The target, a YbaB/EbfC DNA-binding family protein from Streptomyces: MTTPYDDEIDDLLRDYQDQRARLGDLQRSINEVAVTVTASRQVVRVTVGPQGQLLSVEFPTGAYRRLTPAELAEVLMTTFGQARDEAIAEVASMVAGGLPEGLDAEELLRGKADLTGILPEDPRMPATVRSYVETGRPARAEDSHDE

The starting binder: SLLALLARRPPEEIIEELFRMLREAVDGPDGSMSDDDIRDQIELIRFMIKNPVTYFVIYYFLNQ

This is the structural model for those sequences.
């Protein structure tokens, strides 16, 4: 005998599974992002991934030999910053269409977005769900058989 | 909070656990969860699956 909720839950699960498949495609596309920036006169070349992580540093020519270690470090850090900014912009353009109106993709990716308007402060939920949300632990069966 | 959990867990893990808990509540004995509680959980899941890209970005880019 089906409960009054079975069809609604099945529809909701089907909707979730469709969304999960589309999110998987987006995630794979994001994982392929690699932004390469080459400094002036090819002193250094930096490649950065979608989370701003450094993937590689290259010295395409011998030009780096004309710099002191401090000067080379400065050019490297500047080049890395440029590559990171471009990688964030590329990922932002990929996710922007999936975000609610008023939420800036670049601000979200940099941790600067105000998320309180996106999530209810105190959403309605059953006590067991609230416990999971607050603790991060799934419900478990009680086994108090002793003493 | 929900935001703190979203920052620490993949959104699919959270949503699928909510589905599991909902199924247990619906299939369990009468009195394990009220109809109001079941409705509240359904609407929470519906709300969460409405913005999957937002939750993915929260977890993928803000985790640690």
């Amino acid at each position: 005998m089906t409960t009054p909720y079975d069809d609604e839950i099945d529809d909701l699960l089907r909707d979730y599974q469709d969304q999960r498949a589309r999110l998987g495609d987006l995630q794979r596309s994001i994982n392929e992002v690699a932004v390469t920036v080459t400094a002036s006169r090819q002193v250094v070349r930096v490649t950065v991934g979608p989370q701003g992580q450094l993937l590689s540093v290259e010295f395409p020519t011998g030009a780096y030999r004309r710099l002191t270690p401090a000067e080379l470090a400065e050019v490297l850090m500047t080049t890395f910053g440029q590559a990171r900014d471009e990688a964030i912009a590329e990922v932002a353009s990929m996710v922007a269409g999936g975000l609610p109106e008023g939420l800036d993709a670049e601000e979200l990716l940099r941790g600067k977005a105000d998320l309180t308007g996106i999530l209810p402060e105190d959403p309605r939920m059953p006590a067991t769900v609230r416990s999971y949300v607050e603790t991060g632990r799934p419900a478990r069966a009680e086994d108090s058989h002793d003493e | 909070s929900l935001l703190a959990l979203l920052a620490r867990r993949p959104p699919e893990e959270i949503i699928e656990e909510l589905f599991r808990m909902l199924r247990e509540a619906v299939d369990g004995p009468d009195g394990s969860m009220s109809d109001d509680d079941i409705r509240d959980q359904i609407e929470l899941i519906r709300f969460m699956i409405k913005n999957p890209v937002t939750y993915f970005v929260i977890y993928y880019f803000l985790n640690q």

The site was largely helical and hydrophobic, with charged residues such as target E8, R20 and R124 alongside. Binder helix 1 lay against target L119 and V133, and helix 2 against target I9, Y16 and Y132. The long helix 3 ran from target Y5 and P126 to target I30, Q51 and L109.

All structures and outcomes here are a model's predictions, plausible but untested by experiment. Each variant was compared with the parent, the best design up to that point. Edited positions belong to the binder, and their partners are marked as the target's.

## Variant 1: L62Y

L62, near the end of helix 3, only grazed target L108 and G111. Predicted affinity was higher with tyrosine, and this variant became the parent. Y62 packed against both residues and hydrogen-bonded to the backbone of target L108. The longer side chain probably helped by bridging a gap and bringing a hydroxyl within reach of the main chain.

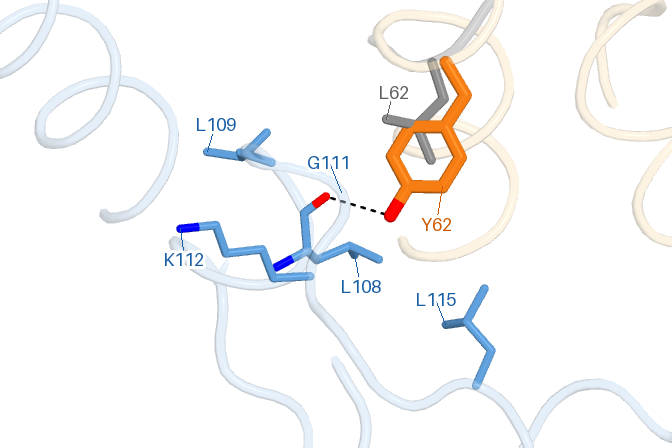
L62Y near target L108 and G111, with the old side chain gray, the new one orange and target residues blue. The close-ups each come from a single predicted structure, whose polar contacts are dashed; the discussion ignores those that don't recur across predictions.

## Variant 2: Q41L+Y60N

In helix 3, Q41 rested on target P126 and V129, while Y60 packed on target I30 and Q51 and hydrogen-bonded to target N31 and Q51. The calculation showed no clear preference, so the parent stayed. L41 kept the same partners, but N60 barely reached target Q51. Either the tyrosine was dispensable or leucine offset its loss.

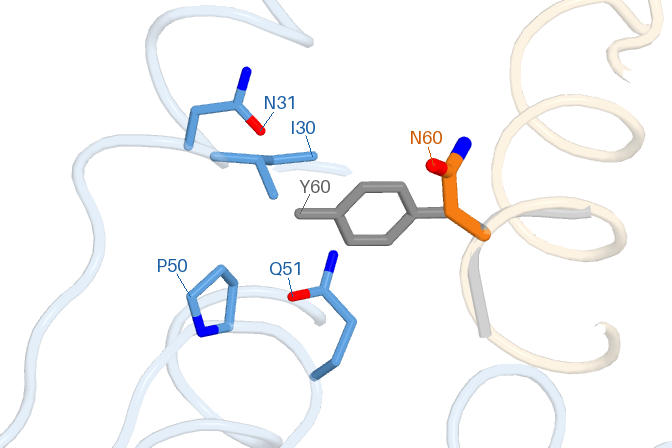
Y60N beside target I30, N31 and Q51.

## Variant 3: E24M+D27S

In helix 2, E24 had no steady partner, and D27 sat near the like charge of target D6. The pair was predicted to be tolerated and was not kept. M24 reached target A141 and S27 made no lasting contact, suggesting that the repulsion had cost little.

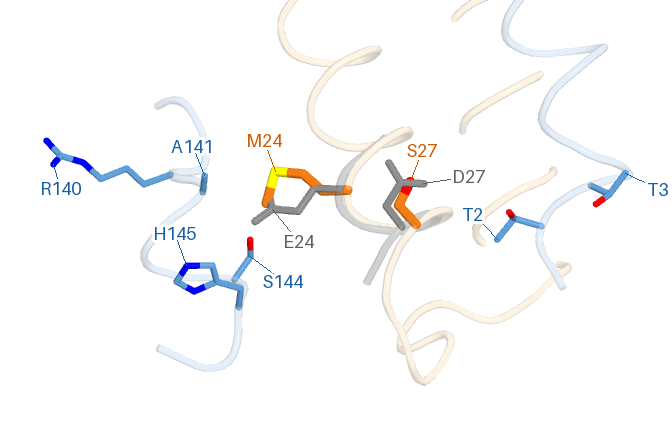
E24M+D27S near target T3, R140 and A141.

## Variant 4: L18Y+D35Y+Q41E+Y55R

L18 in helix 2 packed on target V129 and Y132. In helix 3, D35 hydrogen-bonded to target Y5, Q41 lay on target P126 and V129, and Y55 brushed target I118 and L119. This variant underperformed severely in silico and was dropped. The model could not place it reliably. New charges beside nonpolar surfaces, or crowding by tyrosine, may have been responsible.

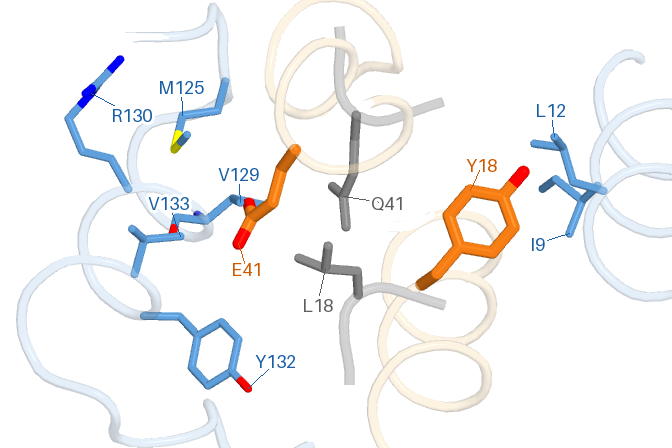
Q41E and L18Y laid onto the parent's pose, near target M125, V129 and Y132.

## Variant 5: L6V

L6 in helix 1 leaned on target L119. Predicted affinity was essentially unchanged, and leucine stayed. The shorter valine lost the contact, but binder Y55 now packed on target L119, perhaps compensating.

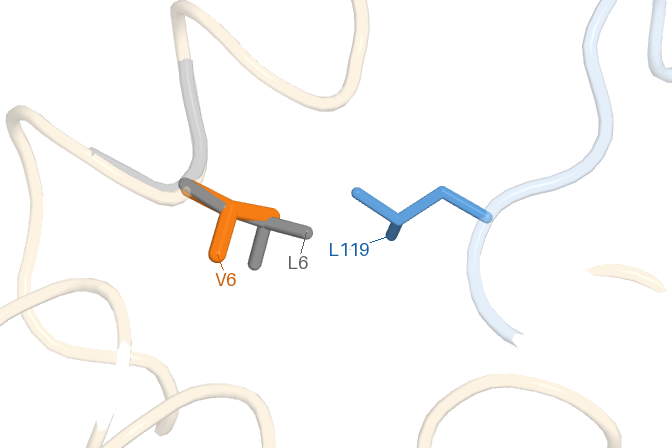
L6V next to target L119.

## Variant 6: I14V+L22M+I49V+Y62R

In helix 2, I14 skimmed target Y132 and L22 packed on target I9. In helix 3, I49 engaged target D15, Y16 and Q19, and Y62 held target L108 and G111. The set came out level in silico and was not adopted. The three hydrophobic replacements kept their packing, though V49 lost a backbone hydrogen bond to target Q19. R62 had no stable partner, and the contacts do not explain why giving up Y62 went unpenalized.

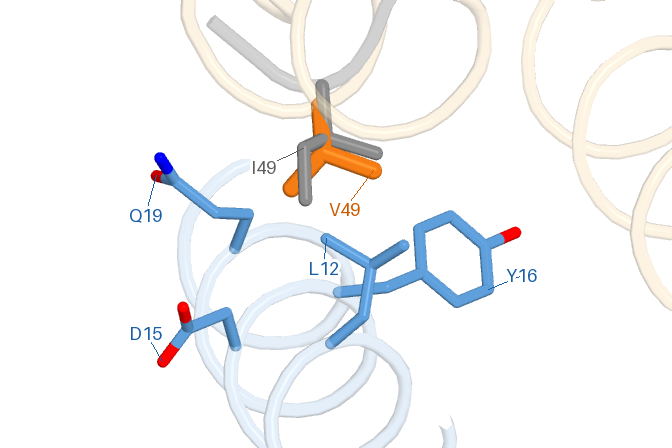
I49V among target L12, D15, Y16 and Q19.

## Variant 7: E16Y

E16 in helix 2 formed a salt bridge with target R20, and packed against and hydrogen-bonded to target Y16. Tyrosine was predicted to be tolerated, without displacing the parent. It packed on target L13, Y16 and R20 and hydrogen-bonded to the arginine, apparently an even trade for the charge pair.

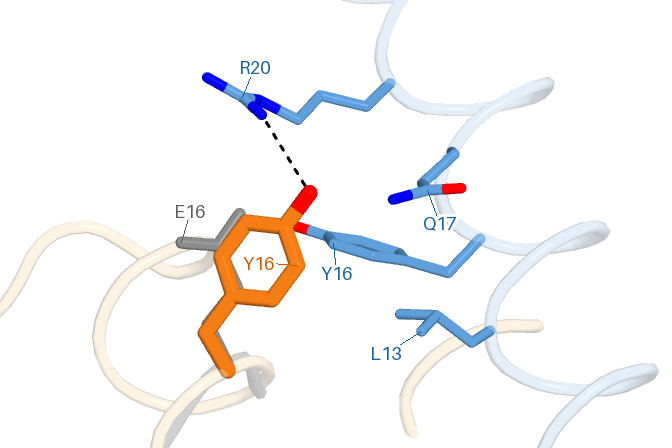
E16Y facing target L13, Y16 and R20.

## Variant 8: R20Y+I49Q

R20 in helix 2 lightly touched target A139 and R140, and I49 in helix 3 lay on target D15 and Y16. The calculation was indifferent, so neither edit was kept. Y20 packed on target R140, while Q49 stayed against target Y16 and hydrogen-bonded to the backbone of target L12. Position 49 seemed able to accept a polar group that found a partner.

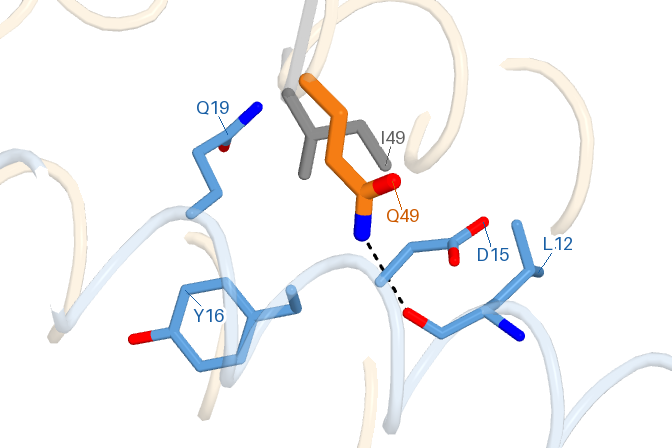
I49Q with target L12, D15, Y16 and Q19.

## Variant 9: I38K+Q41L+F47M+F61I

Along helix 3, I38 contacted target Y5, Q41 target P126 and V129, F47 target I118 and P120, and F61 target Q51, V91 and L109. The combination was predicted to be advantageous and became the parent. K38 and L41 kept their partners, M47 retained target P120, and I61 settled on target L108 and L109. Leucine plausibly suited its nonpolar patch better than glutamine, but no edit could be credited individually.

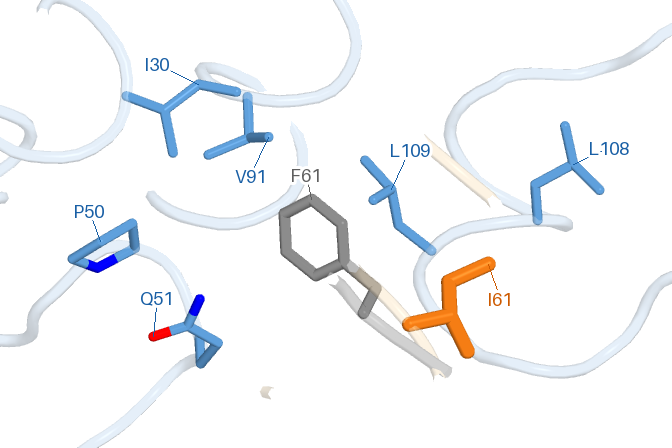
F61I near target Q51, V91, L108 and L109.

## Variant 10: I14M+I45V

I14 in helix 2 had only slight contact with target Y132, as did I45 in helix 3 with target L12. Predicted affinity was lower, and both isoleucines stayed. M14 actually packed on target Y132, and V45 still grazed target L12, so these contacts leave the decline unexplained.

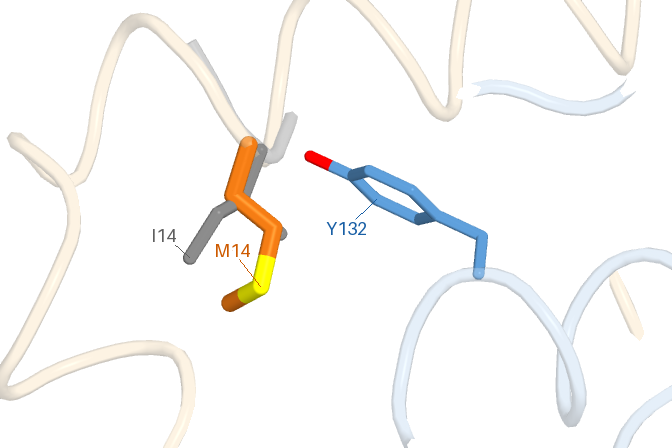
I14M beside target Y132.

## Variant 11: F19L

F19 in helix 2 nestled against target L12, L13 and Y16. The edit made little difference in silico and was not carried forward. Leucine reached the same residues, suggesting that this patch needed hydrophobic bulk more than a ring.

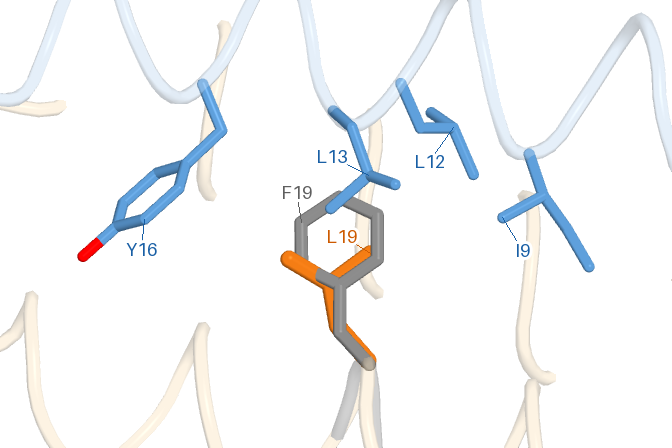
F19L against target L12, L13 and Y16.

## Variant 12: L2I+F56W

L2 in helix 1 touched target L119, and F56 in helix 3 covered target L23, L26, Q27 and I30. Both edits together were predicted to be tolerated, and the parent stood. I2 only brushed target P123 and V133, while W56 lost target L26 but kept the rest. The larger ring seemed to find nothing extra to cover.

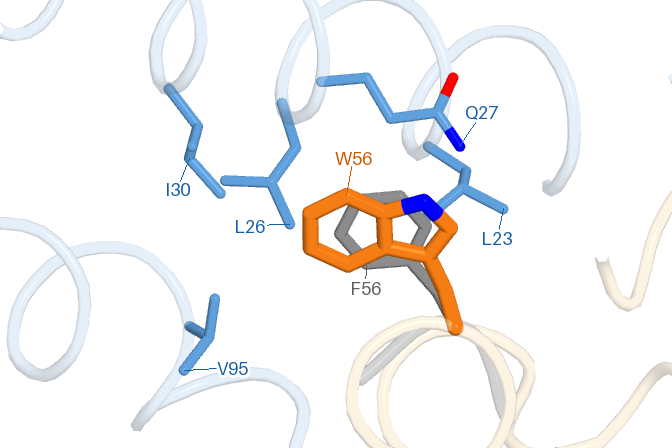
F56W over target L23, L26, Q27 and I30.

## Variant 13: L5M+L18F+L22F+V57A

L5 in helix 1 packed on target Y132 and V133. In helix 2, L18 met target Y132 and L22 target I9, while V57 in helix 3 met target V95 and L108. The calculation disfavored this variant, which was discarded. M5 kept its partners and both phenylalanines gained some, but A57 lost target V95 and binder V26 lost target Y5 and I9. The rings may have crowded helix 2, or alanine may have left a cavity.

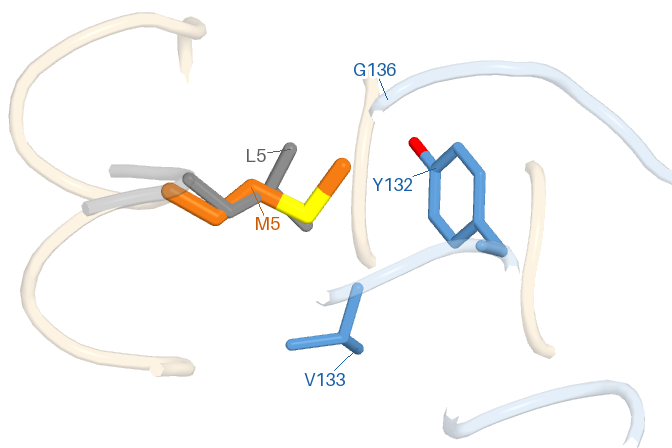
L5M near target Y132, V133 and G136.

## Variant 14: E12A+L22Q+D40E+F56Y

In helix 2, E12 touched target Y16 and L23, and L22 target I9. In helix 3, D40 formed a salt bridge with target R124, and F56 covered target L23, L26, Q27 and I30. The variant underperformed in silico and was set aside. A12 lost target L23, E40 lost the salt bridge, and Y56 lost target L26 and I30. Q22 put a polar amide against target I9, another possible cost.

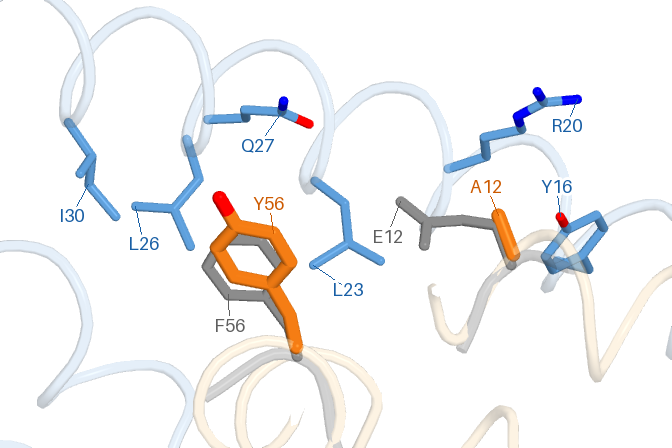
F56Y and E12A near target Y16, L23, L26 and I30.

## Variant 15: P52I+I61Y

In helix 3, P52 lay on target Q19 and L23, and I61 on target L108 and L109. The calculation favored the pair, making it the new parent. I52 kept target L23, while Y61 packed on target P50, Q51, V91 and L109 and hydrogen-bonded to the backbone of target P50. That anchored ring may explain the gain, though replacing proline could also have steadied the helix.

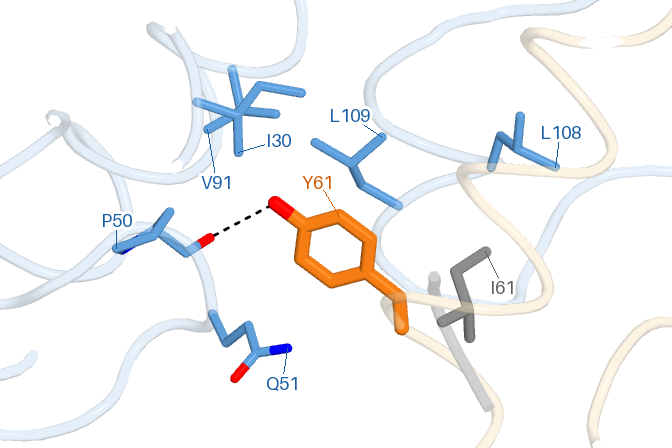
I61Y among target P50, Q51, V91 and L109.

## Variant 16: R39D+F56Y

In helix 3, R39 formed a salt bridge with target E8, and F56 packed on target L23, Q27 and I30. Predicted affinity held steady, and the parent was retained. D39 merely grazed target Y5, and Y56 lost target I30. Neither lost contact appeared essential here.

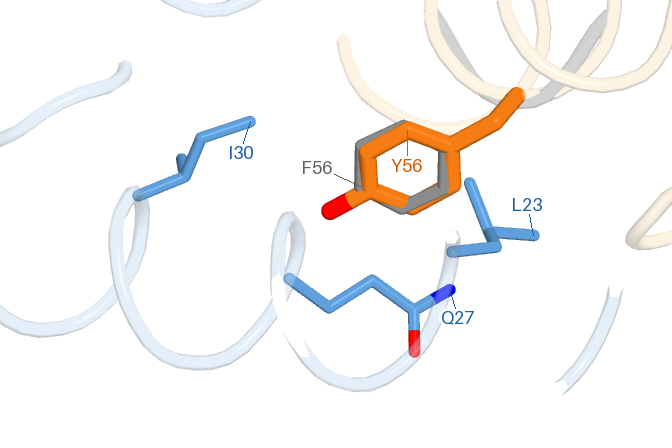
F56Y beside target L23, Q27 and I30.

## Variant 17: F19L+I52P+T54V+Y60N

F19 in helix 2 contacted target L12, L13 and Y16. In helix 3, I52 met target L23, T54 target L103, L108 and I118, and Y60 target I30, N31 and Q51. The set was predicted to be damaging and was not kept. L19 lost target Y16, P52 added target Q19, V54 traded target L103 for P100, and N60 nearly lost contact altogether. Since F19L and Y60N had been tolerated earlier, the proline, the valine or accumulated losses might have been responsible.

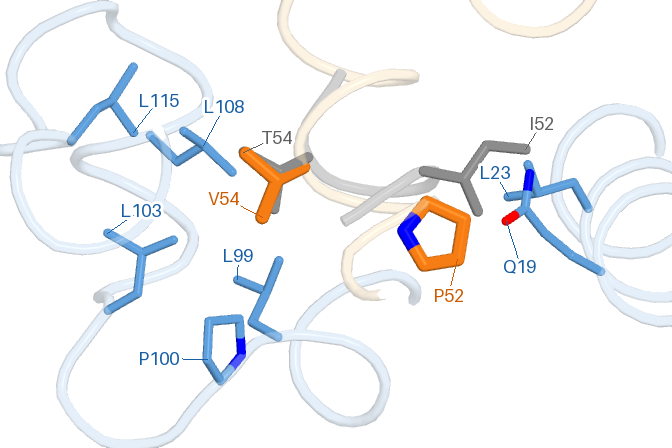
T54V and I52P near target Q19, L23, P100, L103 and L108.

## Variant 18: I14Y+L22V

In helix 2, I14 just reached target Y132, and L22 rested on target I9. The variant matched the parent in silico and did not replace it. Y14 packed on target Y132 and V22 still reached target I9, so both positions seemed to allow some variation in size.

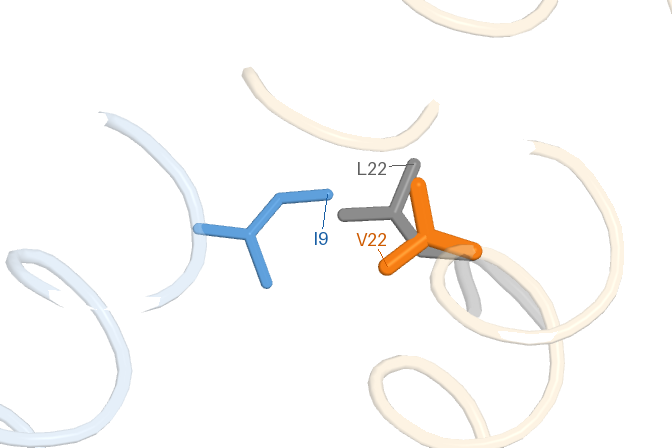
L22V next to target I9.

## Variant 19: F56Q+Y60F

In helix 3, F56 covered target L23, Q27 and I30, and Y60 packed on target I30 and Q51 with a hydrogen bond to target N31. The edits were predicted to be tolerated, leaving the parent in place. Q56 kept target L23 and hydrogen-bonded to target Q27. F60 lost the bond to target N31 but added packing on target Q27 and P50, so gains and losses probably balanced.

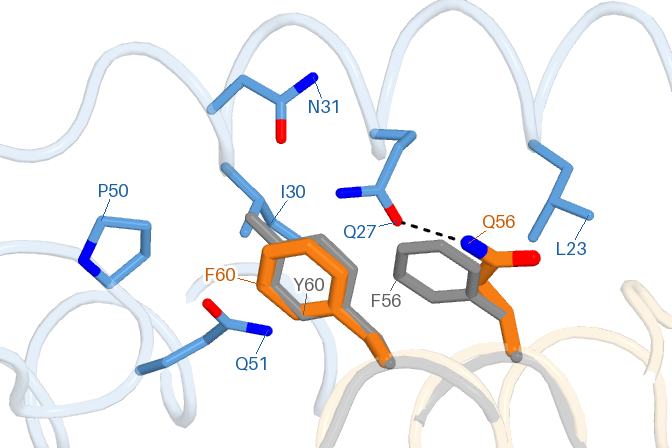
Y60F and F56Q near target L23, Q27, I30, N31 and Q51.

## The final design

The best design was variant 15: SLLALLARRPPEEIIEELFRMLREAVDGPDGSMSDDDKRDLIELIRMMIKNIVTYFVIYYYYNQ

It carried I38K+Q41L+F47M+P52I+F61Y+L62Y relative to the start, all in helix 3. It far outperformed the starting binder in silico, and its interface was modelled with confidence.

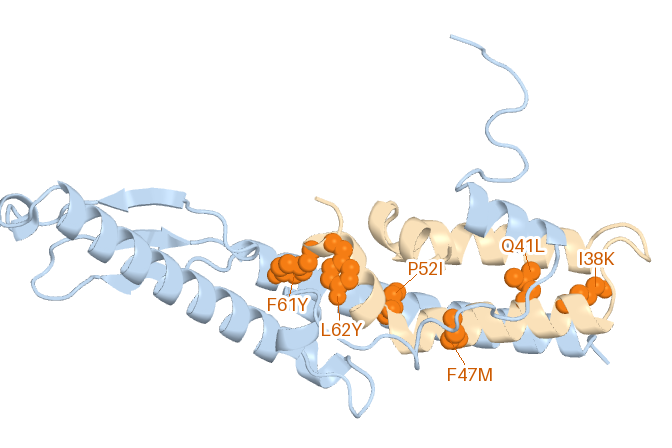
The final complex, with the target pale blue, the binder pale orange and side chains that differ from the start as orange spheres.

## What this target wants

The predictions favored tyrosines at binder positions 61 and 62, where rings could pack while hydrogen-bonding to the backbone of target P50 and L108. Only L62Y showed its benefit in isolation. Hydrophobic side chains carried much of the remaining interface: binder L18 and M21 on target Y132, F19 on target L12 and Y16, L22 on target I9, L41 on target P126 and V129, I52 on target L23, and V53 and V57 on target V95.

The calculation accepted leucine at binder position 19, varied side chains at 16, 49, 56 and 60, and the loss of the salt bridges at 16 and 39. It disfavored combinations that put aromatic rings at 18, polar or bulky groups at 22, charges at 41 and 55, proline back at 52, or smaller residues at 45 or 57. Those edits were never tested alone, so they are best treated as risks to avoid, with the individual causes still uncertain.